# Antibody Fv substitutions at the interface with an XRE family regulator

The target is an XRE family transcriptional regulator from Eubacteriales.

Target sequence: MKAKYIGERITELRLKMEVSEYQMSYDLGHNKNYIRAITSGRSLPSVTGLFDIIDYFGLTPSEFFDTDYWNDMSEDL

Starting Fv, numbered sequentially along each chain: VH: EVQLVQSGAEVKKPGESLKISCKGSGYSFSKYFLGWVRQMPGKGLEWMGFILANLGLTNYAPSFQGQVTISADKSISTAYLQWSSLKASDTAMYYCARIRKNIRLRALDSWGQGTLVTVSS VL: DIQMTQSPSSLSASVGDRVTITCRASQSISSRLAWYQQKPGKAPKLLIYAASSLQSGVPSRFSGSGSGTDFTLTISSLQPEDFATYYCQQSYSLPFTFGQGTKVEIK

This is the structural model for those sequences.
């Protein structure tokens, strides 16, 4: 599902940056559980929150979504 | 203590290649964005782009896209700025700088000492 | 790209003067603005981040204010070591951009 992609992409990029969900939440200016709530599927980021997350990784929005998983999922619909 | 130590000054001719370096110490080099800033003689500061070694990610300011290559070797905590064919207009001071992780607090919080590149015929 | 415009381009001041430098962004950048000091022949040094937060080791006579598009760097009582060029820089969107600089000279 498209919402599941957001949580999984964040986890992939976060692990490559070697930063905890706790630390990433604080780096974004949120409470300590912000990222965990997104990656666990309990919540979604706002549109502004999503762009902040994308910017945190230094990506463009297109780079965030231009993955085999996302592109394959969209084509199969 | 965070330190960024750059390679020494270079005197080159147009058409020559060049690779200058920036070595980071006192922090986890590959986890931070490392940016490059140009300062032409008597001019202000210009953002060139950055690298984040852990993601293999580079980004270039539009005017520098295709003009230089930013790279890194995370095993020796070193970033590079490289030209395949220098022009006289590349004469400038080049700084590397570390970018703070917190998106709301982002700034160039540690700077290298600069590398003067002089390109003249 | 977000254009950053500093004012004035240069100024002359005496030791003890209150100095104000402004920086205007071409669009809102929230509070994602930094100020740097650069002395001749030296690398820039971070003074202020997040528009108003003082970097560790920077004297308290330096302060920053503003949000959105209009930002100010203030030196409350200018000291001899403060004669330098000052730059603002936005970190809201890529590419990051600098103001053109403000040179503070001895009167």
């Amino acid at each position: 599902m498209k919402a599941k992609y957001i949580g999984e992409r964040i986890t992939e990029l976060r692990l490559k940056m070697e930063v905890s969900e706790y630390q990433m939440s604080y780096d974004l200016g949120h409470n300590k559980n912000y990222i965990r709530a997104i990656t666990s599927g309990r919540s979604l980021p706002s549109v502004t929150g999503l762009f902040d997350i994308i910017d945190y990784f230094g990506l463009t929005p297109s780079e965030f979504f231009d993955t085999d998983y996302w592109n394959d999922m969209s084509e199969d619909l | 203590e965070v330190q960024l130590v750059q390679s020494g000054a270079e005197v080159k001719k147009p058409g020559e290649s060049l690779k200058i370096s920036c070595k980071g110490s006192g922090y986890s080099f590959s986890k931070y964005f490392l940016g490059w800033v140009r300062q032409m003689p008597g001019k202000g500061l210009e953002w060139m782009g950055f690298i984040l070694a852990n993601l293999g990610l580079t980004n270039y300011a539009p005017s520098f896209q295709g003009q230089v290559t930013i790279s890194a070797d995370k095993s020796i905590s070193t970033a590079y700025l490289q030209w395949s064919s220098l022009k006289a207009s590349d004469t400038a001071m080049y700084y590397c700088a570390r970018i703070r992780k917190n998106i709301r607090l982002r700034a160039l919080d540690s700077w290298g000492q600069g590398t003067l590149v002089t390109v003249s015929s | 790209d977000i254009q950053m415009t500093q004012s004035p381009s240069s100024l002359s001041a005496s030791v003890g003067d209150r100095v104000t430098i402004t920086c205007r962004a071409s669009q809102s950048i929230s509070s994602r603005l930094a100020w740097y000091q650069q002395k001749p022949g030296k690398a820039p040094k971070l003074l202020i981040y997040a528009a108003s937060s003082l970097q560790s080791g920077v004297p308290s006579r330096f302060s920053g204010s503003g949000s959105g598009t209009d930002f100010t760097l203030t030196i409350s009582s200018l000291q001899p070591e403060d004669f330098a060029t000052y730059y603002c820089q936005q970190s809201y969107s890529l590419p990051f951009t600098f103001g053109q600089g403000t040179k503070v000279e001895i009167k």

All structures and effects are computed rather than measured, with each outcome drawn from a comparison of predicted interfaces.

## The heavy-chain loops

With heavy-chain L57N, the mutant is predicted to outperform the starting design as a binder. The CDR-H2 leucine rests against target G58 and L59. Asparagine keeps the L59 contact and hydrogen-bonds to the backbone of target F57 and G58, suggesting that a short amide suits this exposed main chain. The substitution is carried forward.

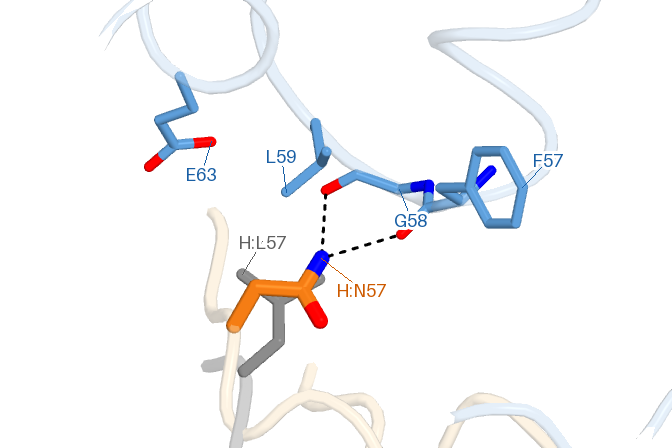
Heavy-chain L57N, with the old side chain in gray, the new one in orange, and target F57, G58, L59 and E63 in blue. Here and below, any dashes link polar atoms that lie close in one sampled model; the text counts only contacts that most of the models share.

When the binder is modified by heavy-chain L55Q+K101Q, its predicted affinity falls sharply. L55 lies against target L13, K16, M17 and F57, while K101 only grazes target D27 and Y56. The mutant cannot be placed reliably on the target and is dropped. A polar side chain may fit the leucine's largely hydrophobic patch poorly, but the two effects cannot be separated.

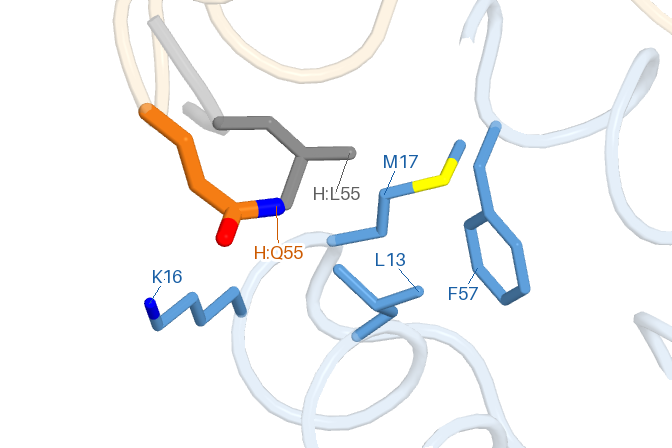
Heavy-chain L55Q, overlaid on the earlier design's pose, with target L13, K16, M17 and F57.

Under heavy-chain F33V, interaction with the target is expected to be strongly disfavored. The CDR-H1 ring contacts target F57 and G58, whereas the mutant has no dependable binding orientation. Valine may be too short to fill the same space, and F33 stays.

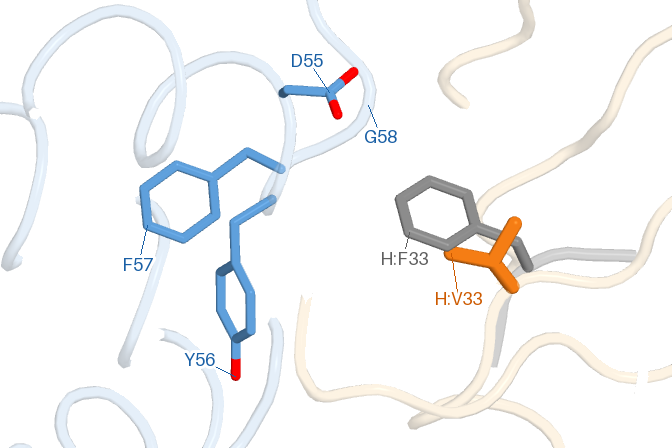
Heavy-chain F33V beside target D55, Y56, F57 and G58.

## The surface around target D55 and G58

Light-chain L94W is predicted to give a better binder. The CDR-L3 leucine makes no consistent contact, but tryptophan reaches target D55 and G58 and hydrogen-bonds to the D55 backbone. The indole's size and NH donor plausibly account for the gain, and W94 is kept.

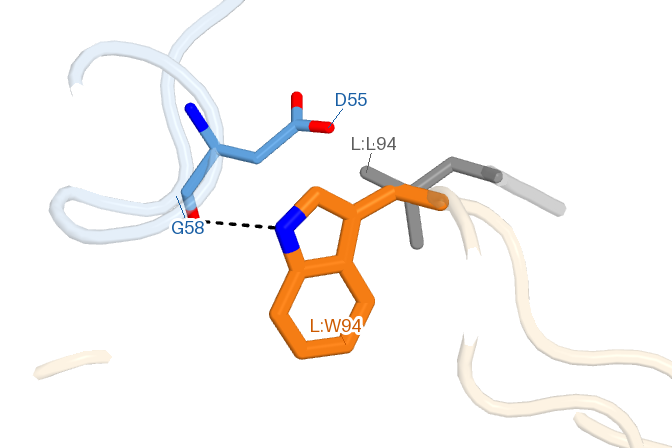
Light-chain L94W with target D55 and G58.

In the heavy-chain F50W mutant, the modelled interaction is strengthened. Both rings sit against target G58 from CDR-H2, so the contact changes lie elsewhere. Heavy-chain K31 gains a hydrogen bond to the target E18 backbone, K101 settles against target D27, and R106 forms a salt bridge with target D55.

Meanwhile, heavy-chain F33 and N57 lose their packing against target F57 and L59, respectively, and light-chain R32 loses its salt bridge to target D52. The larger ring may seat the Fv differently, to its net advantage. W50 joins the best design so far.

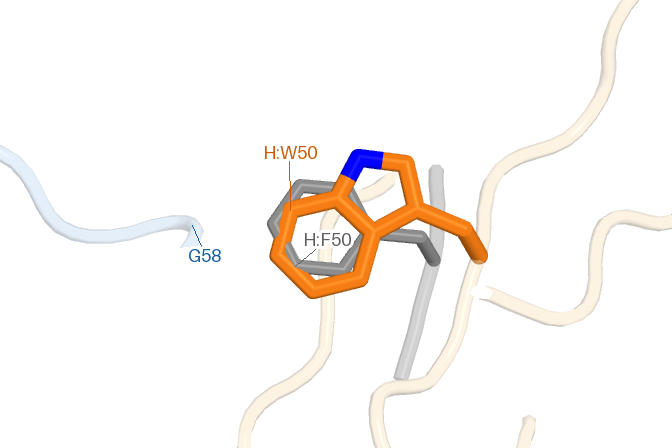
Heavy-chain F50W next to target G58.

## CDR-H3 and the target's aspartates

Heavy-chain K101F is predicted to hurt binding. Lysine lies against target D27, while phenylalanine instead contacts target M17, V19, Y56 and F57. The wider hydrophobic contact apparently does not make up for removing a positive charge near the aspartate, and K101 is retained.

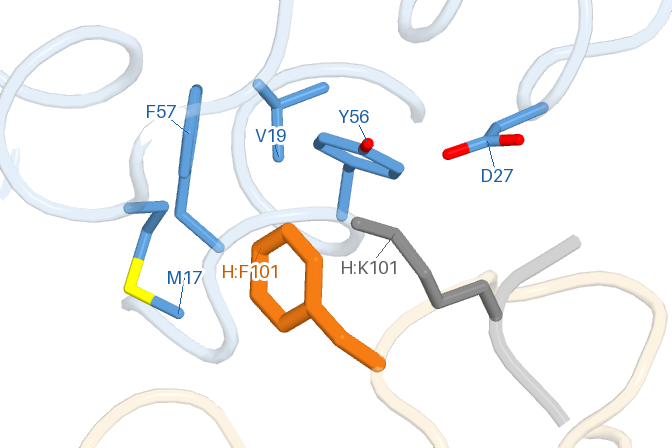
Heavy-chain K101F among target M17, V19, D27, Y56 and F57.

If heavy-chain I103M is introduced, the best design so far remains the better predicted binder. Both residues form a main-chain hydrogen bond with target D27 and touch target D52 and Y56, but methionine trades target L28 for D55. Heavy-chain L55 also loses target L13, and K101 loses target D27. The stiffer, branched isoleucine may position the loop better.

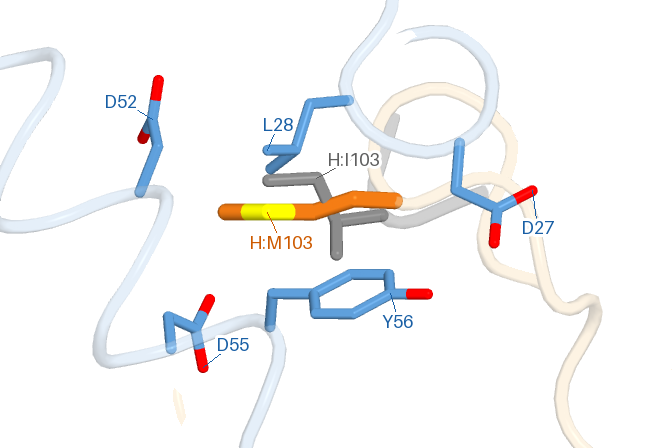
Heavy-chain I103M with target D27, L28, D52, D55 and Y56.

With heavy-chain R106Y, computed affinity falls steeply. Arginine engages target D55 through both a salt bridge and a hydrogen bond to its backbone. Tyrosine merely brushes target D55 and Y56, and heavy-chain I103 loses its Y56 contact. This acidic site appears to need a long, cationic donor, so R106 stays.

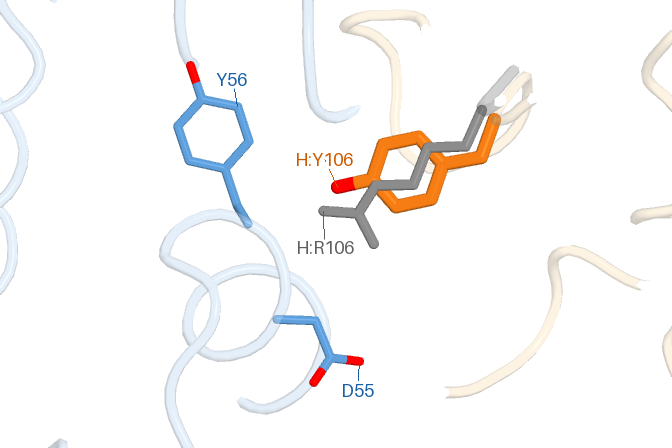
Heavy-chain R106Y near target D55 and Y56.

Under heavy-chain S30A+N102E, interaction with the target is predicted to be favored. Position 30, in CDR-H1, has no persistent contact as either residue. N102 touches target D27 and hydrogen-bonds to the backbone of target Y26, whereas glutamate only skims D27. These contacts do not explain the gain, and neither substitution can be credited alone. Both are carried forward.

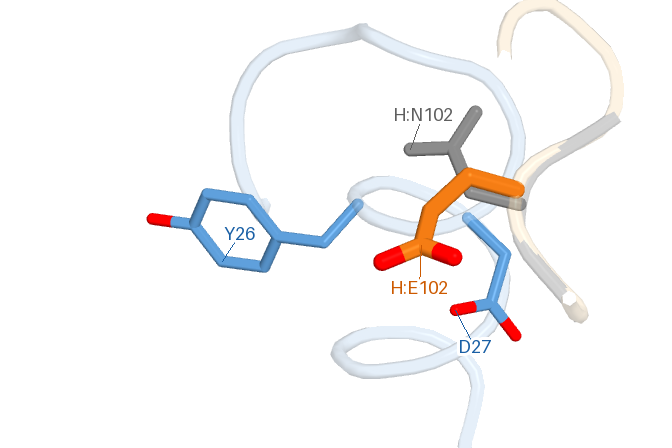
Heavy-chain N102E with target Y26 and D27.

Heavy-chain E102Y is expected to give a worse binder. Tyrosine lies against target Y26 and D27, where glutamate has only a marginal contact with D27. The added packing brings no advantage, for reasons the contacts leave unclear, and E102 is kept.

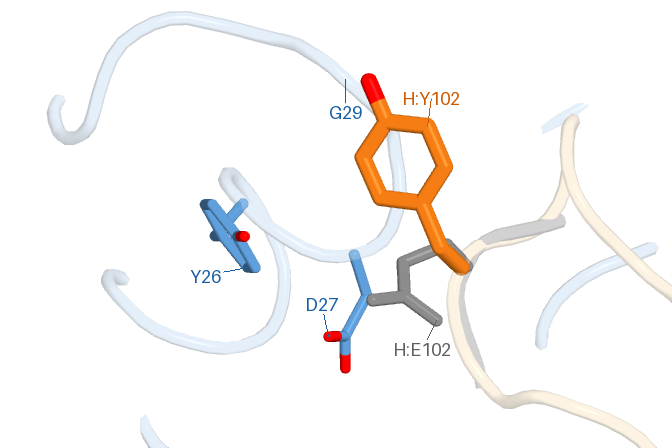
Heavy-chain E102Y beside target Y26, D27 and G29.

## Heavy-chain contacts with hydrophobic and acidic patches

In the heavy-chain F33I+R104P mutant, the modelled interaction is greatly weakened. F33 covers target G58, while R104 in CDR-H3 forms a salt bridge with target D52 and a hydrogen bond to the target L28 backbone. No reliable complex emerges, and the pair is discarded. Losing the ring could be costly, as with F33V, and proline removes a charge and constrains the loop, so either or both may be responsible.

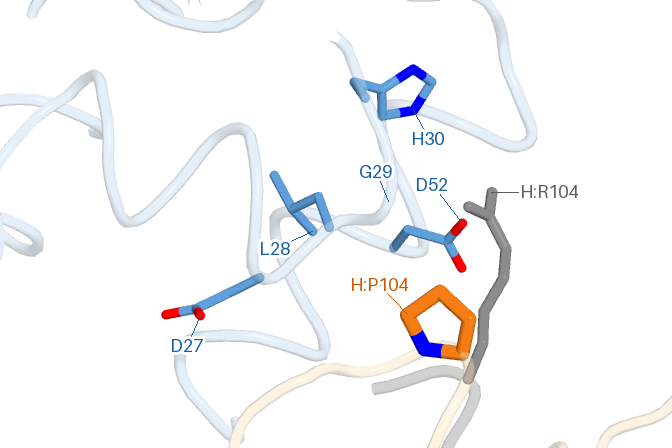
Heavy-chain R104P with target D27, L28, G29, H30 and D52.

Heavy-chain L52R+K101G is predicted to hurt binding severely. L52, in CDR-H2, contacts target M17 and F57; arginine keeps M17 but exchanges F57 for a hydrogen bond to the target Y56 backbone. K101 by now forms a salt bridge with target D27 and a hydrogen bond with target Y56, residues that glycine scarcely reaches. Both changes could contribute, and neither is adopted.

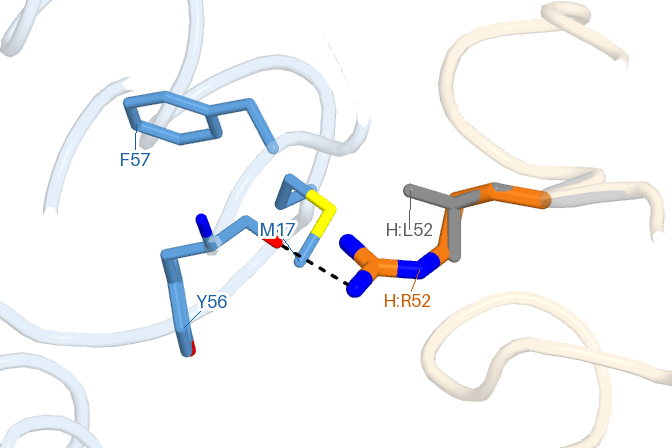
Heavy-chain L52R near target M17, Y56 and F57.

With heavy-chain K101R, the best design so far is roughly matched in predicted binding. Arginine keeps the salt bridge to target D27 and lies against target Q23, D27 and Y56, though without lysine's hydrogen bond to Y56. Together with K101F, this suggests that positive charge matters more here than exact shape. With no clear gain, lysine remains.

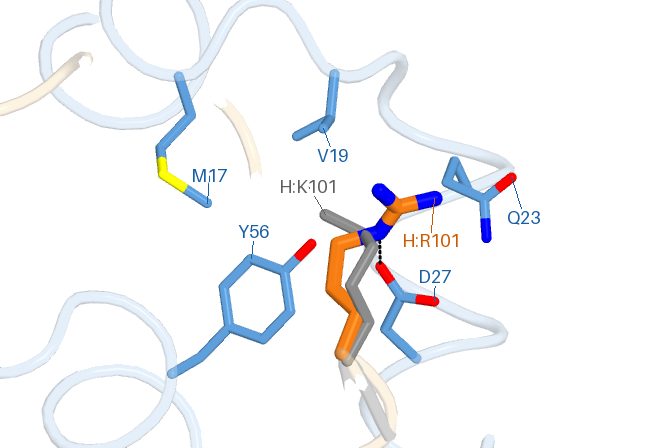
Heavy-chain K101R among target M17, V19, Q23, D27 and Y56.

When the binder carries heavy-chain L52S, its predicted affinity drops by a wide margin. Serine gives up leucine's contacts with target M17 and F57 and makes no stable replacement. Heavy-chain F33 picks up target F57, but K101 loses its salt bridge to target D27. Hydrophobic bulk seems important at position 52, in keeping with the mutant containing L52R, and leucine is retained.

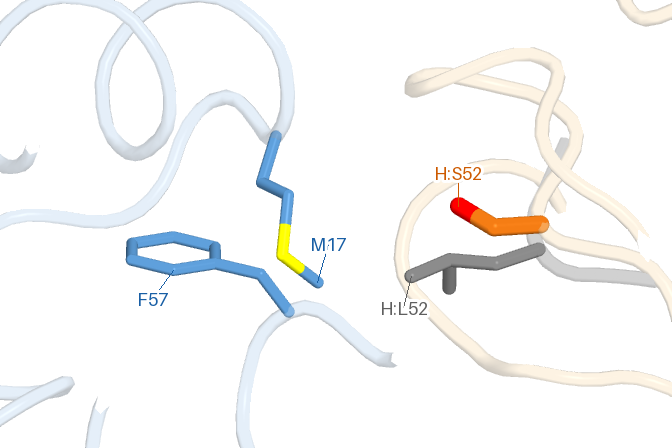
Heavy-chain L52S with target M17 and F57.

Under heavy-chain N57K, binding is expected to be disfavored. Lysine touches target L59 and forms a salt bridge with target E63, but forfeits the hydrogen bonds to the backbone of target F57 and G58. Heavy-chain L52 also loses target F57, and K101 its salt bridge to target D27. N57 stays, and its advantage over both leucine and lysine points to the value of those hydrogen bonds.

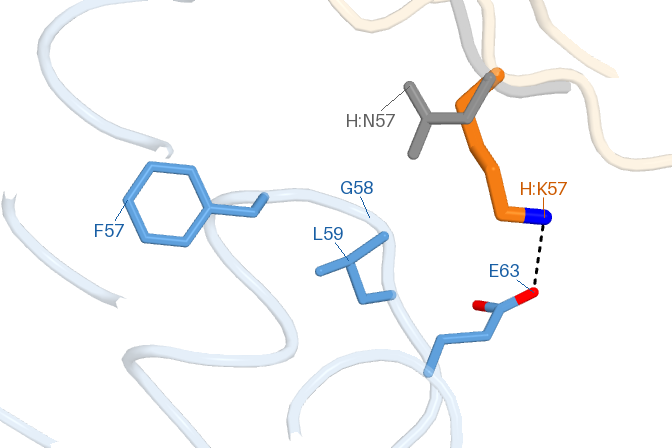
Heavy-chain N57K beside target F57, G58, L59 and E63.

## CDR-L3 and CDR-H3 at the interface edge

Light-chain W94Y is predicted to make a poorer binder. Tryptophan now only grazes target D55, and tyrosine has no lasting contact, although heavy-chain I103 gains one with that aspartate. Indole's greater bulk may explain why it beats both leucine and tyrosine, but so faint a contact is weak evidence. W94 is kept.

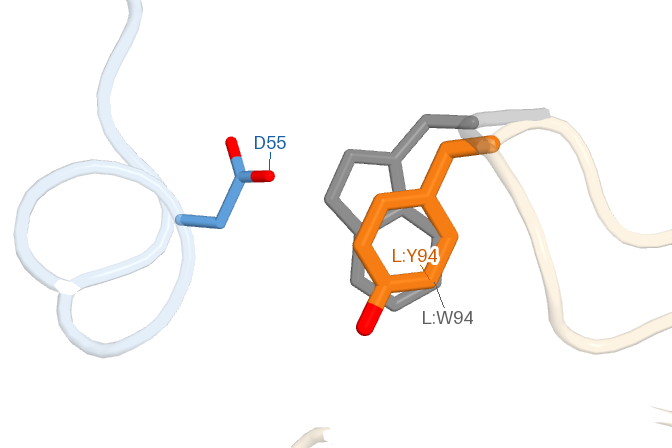
Light-chain W94Y with target D55.

In the heavy-chain E102L mutant, the computed interaction is weakened. Leucine rests on target Y26 in place of glutamate's glancing contact with target D27, and heavy-chain I103 gains target D55. As with tyrosine, extra packing does not help, and the contacts do not reveal why. E102 remains.

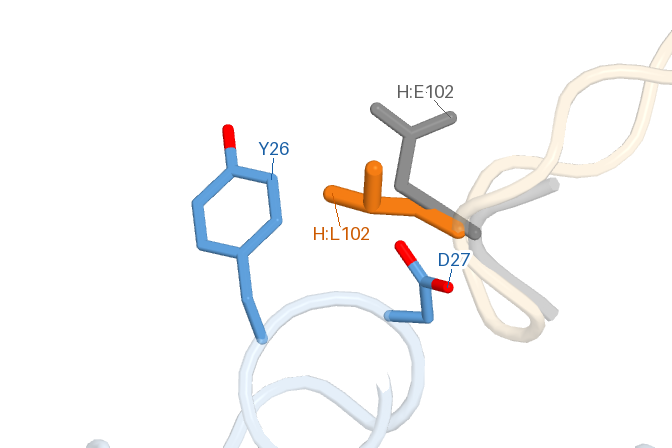
Heavy-chain E102L near target Y26 and D27.

## The whole interface

The best design overall carries heavy-chain S30A+F50W+L57N+N102E and light-chain L94W. It is predicted to bind far better than the starting Fv, and its interface is modelled with confidence.

Final sequence: VH: EVQLVQSGAEVKKPGESLKISCKGSGYSFAKYFLGWVRQMPGKGLEWMGWILANLGNTNYAPSFQGQVTISADKSISTAYLQWSSLKASDTAMYYCARIRKEIRLRALDSWGQGTLVTVSS VL: DIQMTQSPSSLSASVGDRVTITCRASQSISSRLAWYQQKPGKAPKLLIYAASSLQSGVPSRFSGSGSGTDFTLTISSLQPEDFATYYCQQSYSWPFTFGQGTKVEIK

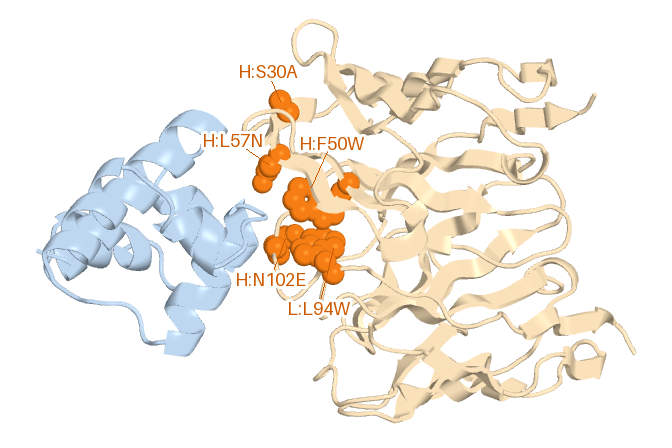
The final complex, with the target in pale blue, the binder in pale orange, and side chains that differ from the start as orange spheres.

The predictions favor a binder that combines hydrophobic cover, positive charge and hydrogen bonds to the target backbone. Heavy-chain L52 and L55 cover target M17 and F57, while the aromatic F33 and W50 lie against target G58. In CDR-H3, cationic side chains at 101, 104 and 106 pair with target D27, D52 and D55, respectively. Lysine and arginine serve about equally at 101, and branched I103 is preferred to methionine beside target L28.

A short amide is favored at heavy-chain 57, facing the backbone of target F57 and G58. Heavy-chain K31 and N54 also bond to the backbone, at target E18 and M17, but are untested. At the edge, the predictions prefer light-chain W94 and heavy-chain E102 despite their sparse contacts.

The changes to avoid, on these predictions, are smaller side chains at heavy-chain 33 or 52, aromatics in place of the charges at 101 or 106, and bulky hydrophobic residues at 102. Glutamine at heavy-chain 55 and proline at 104 are also suspect, though seen only in double mutants. Added contact alone is a poor guide to predicted affinity, particularly when it displaces a charge pair or a backbone hydrogen bond.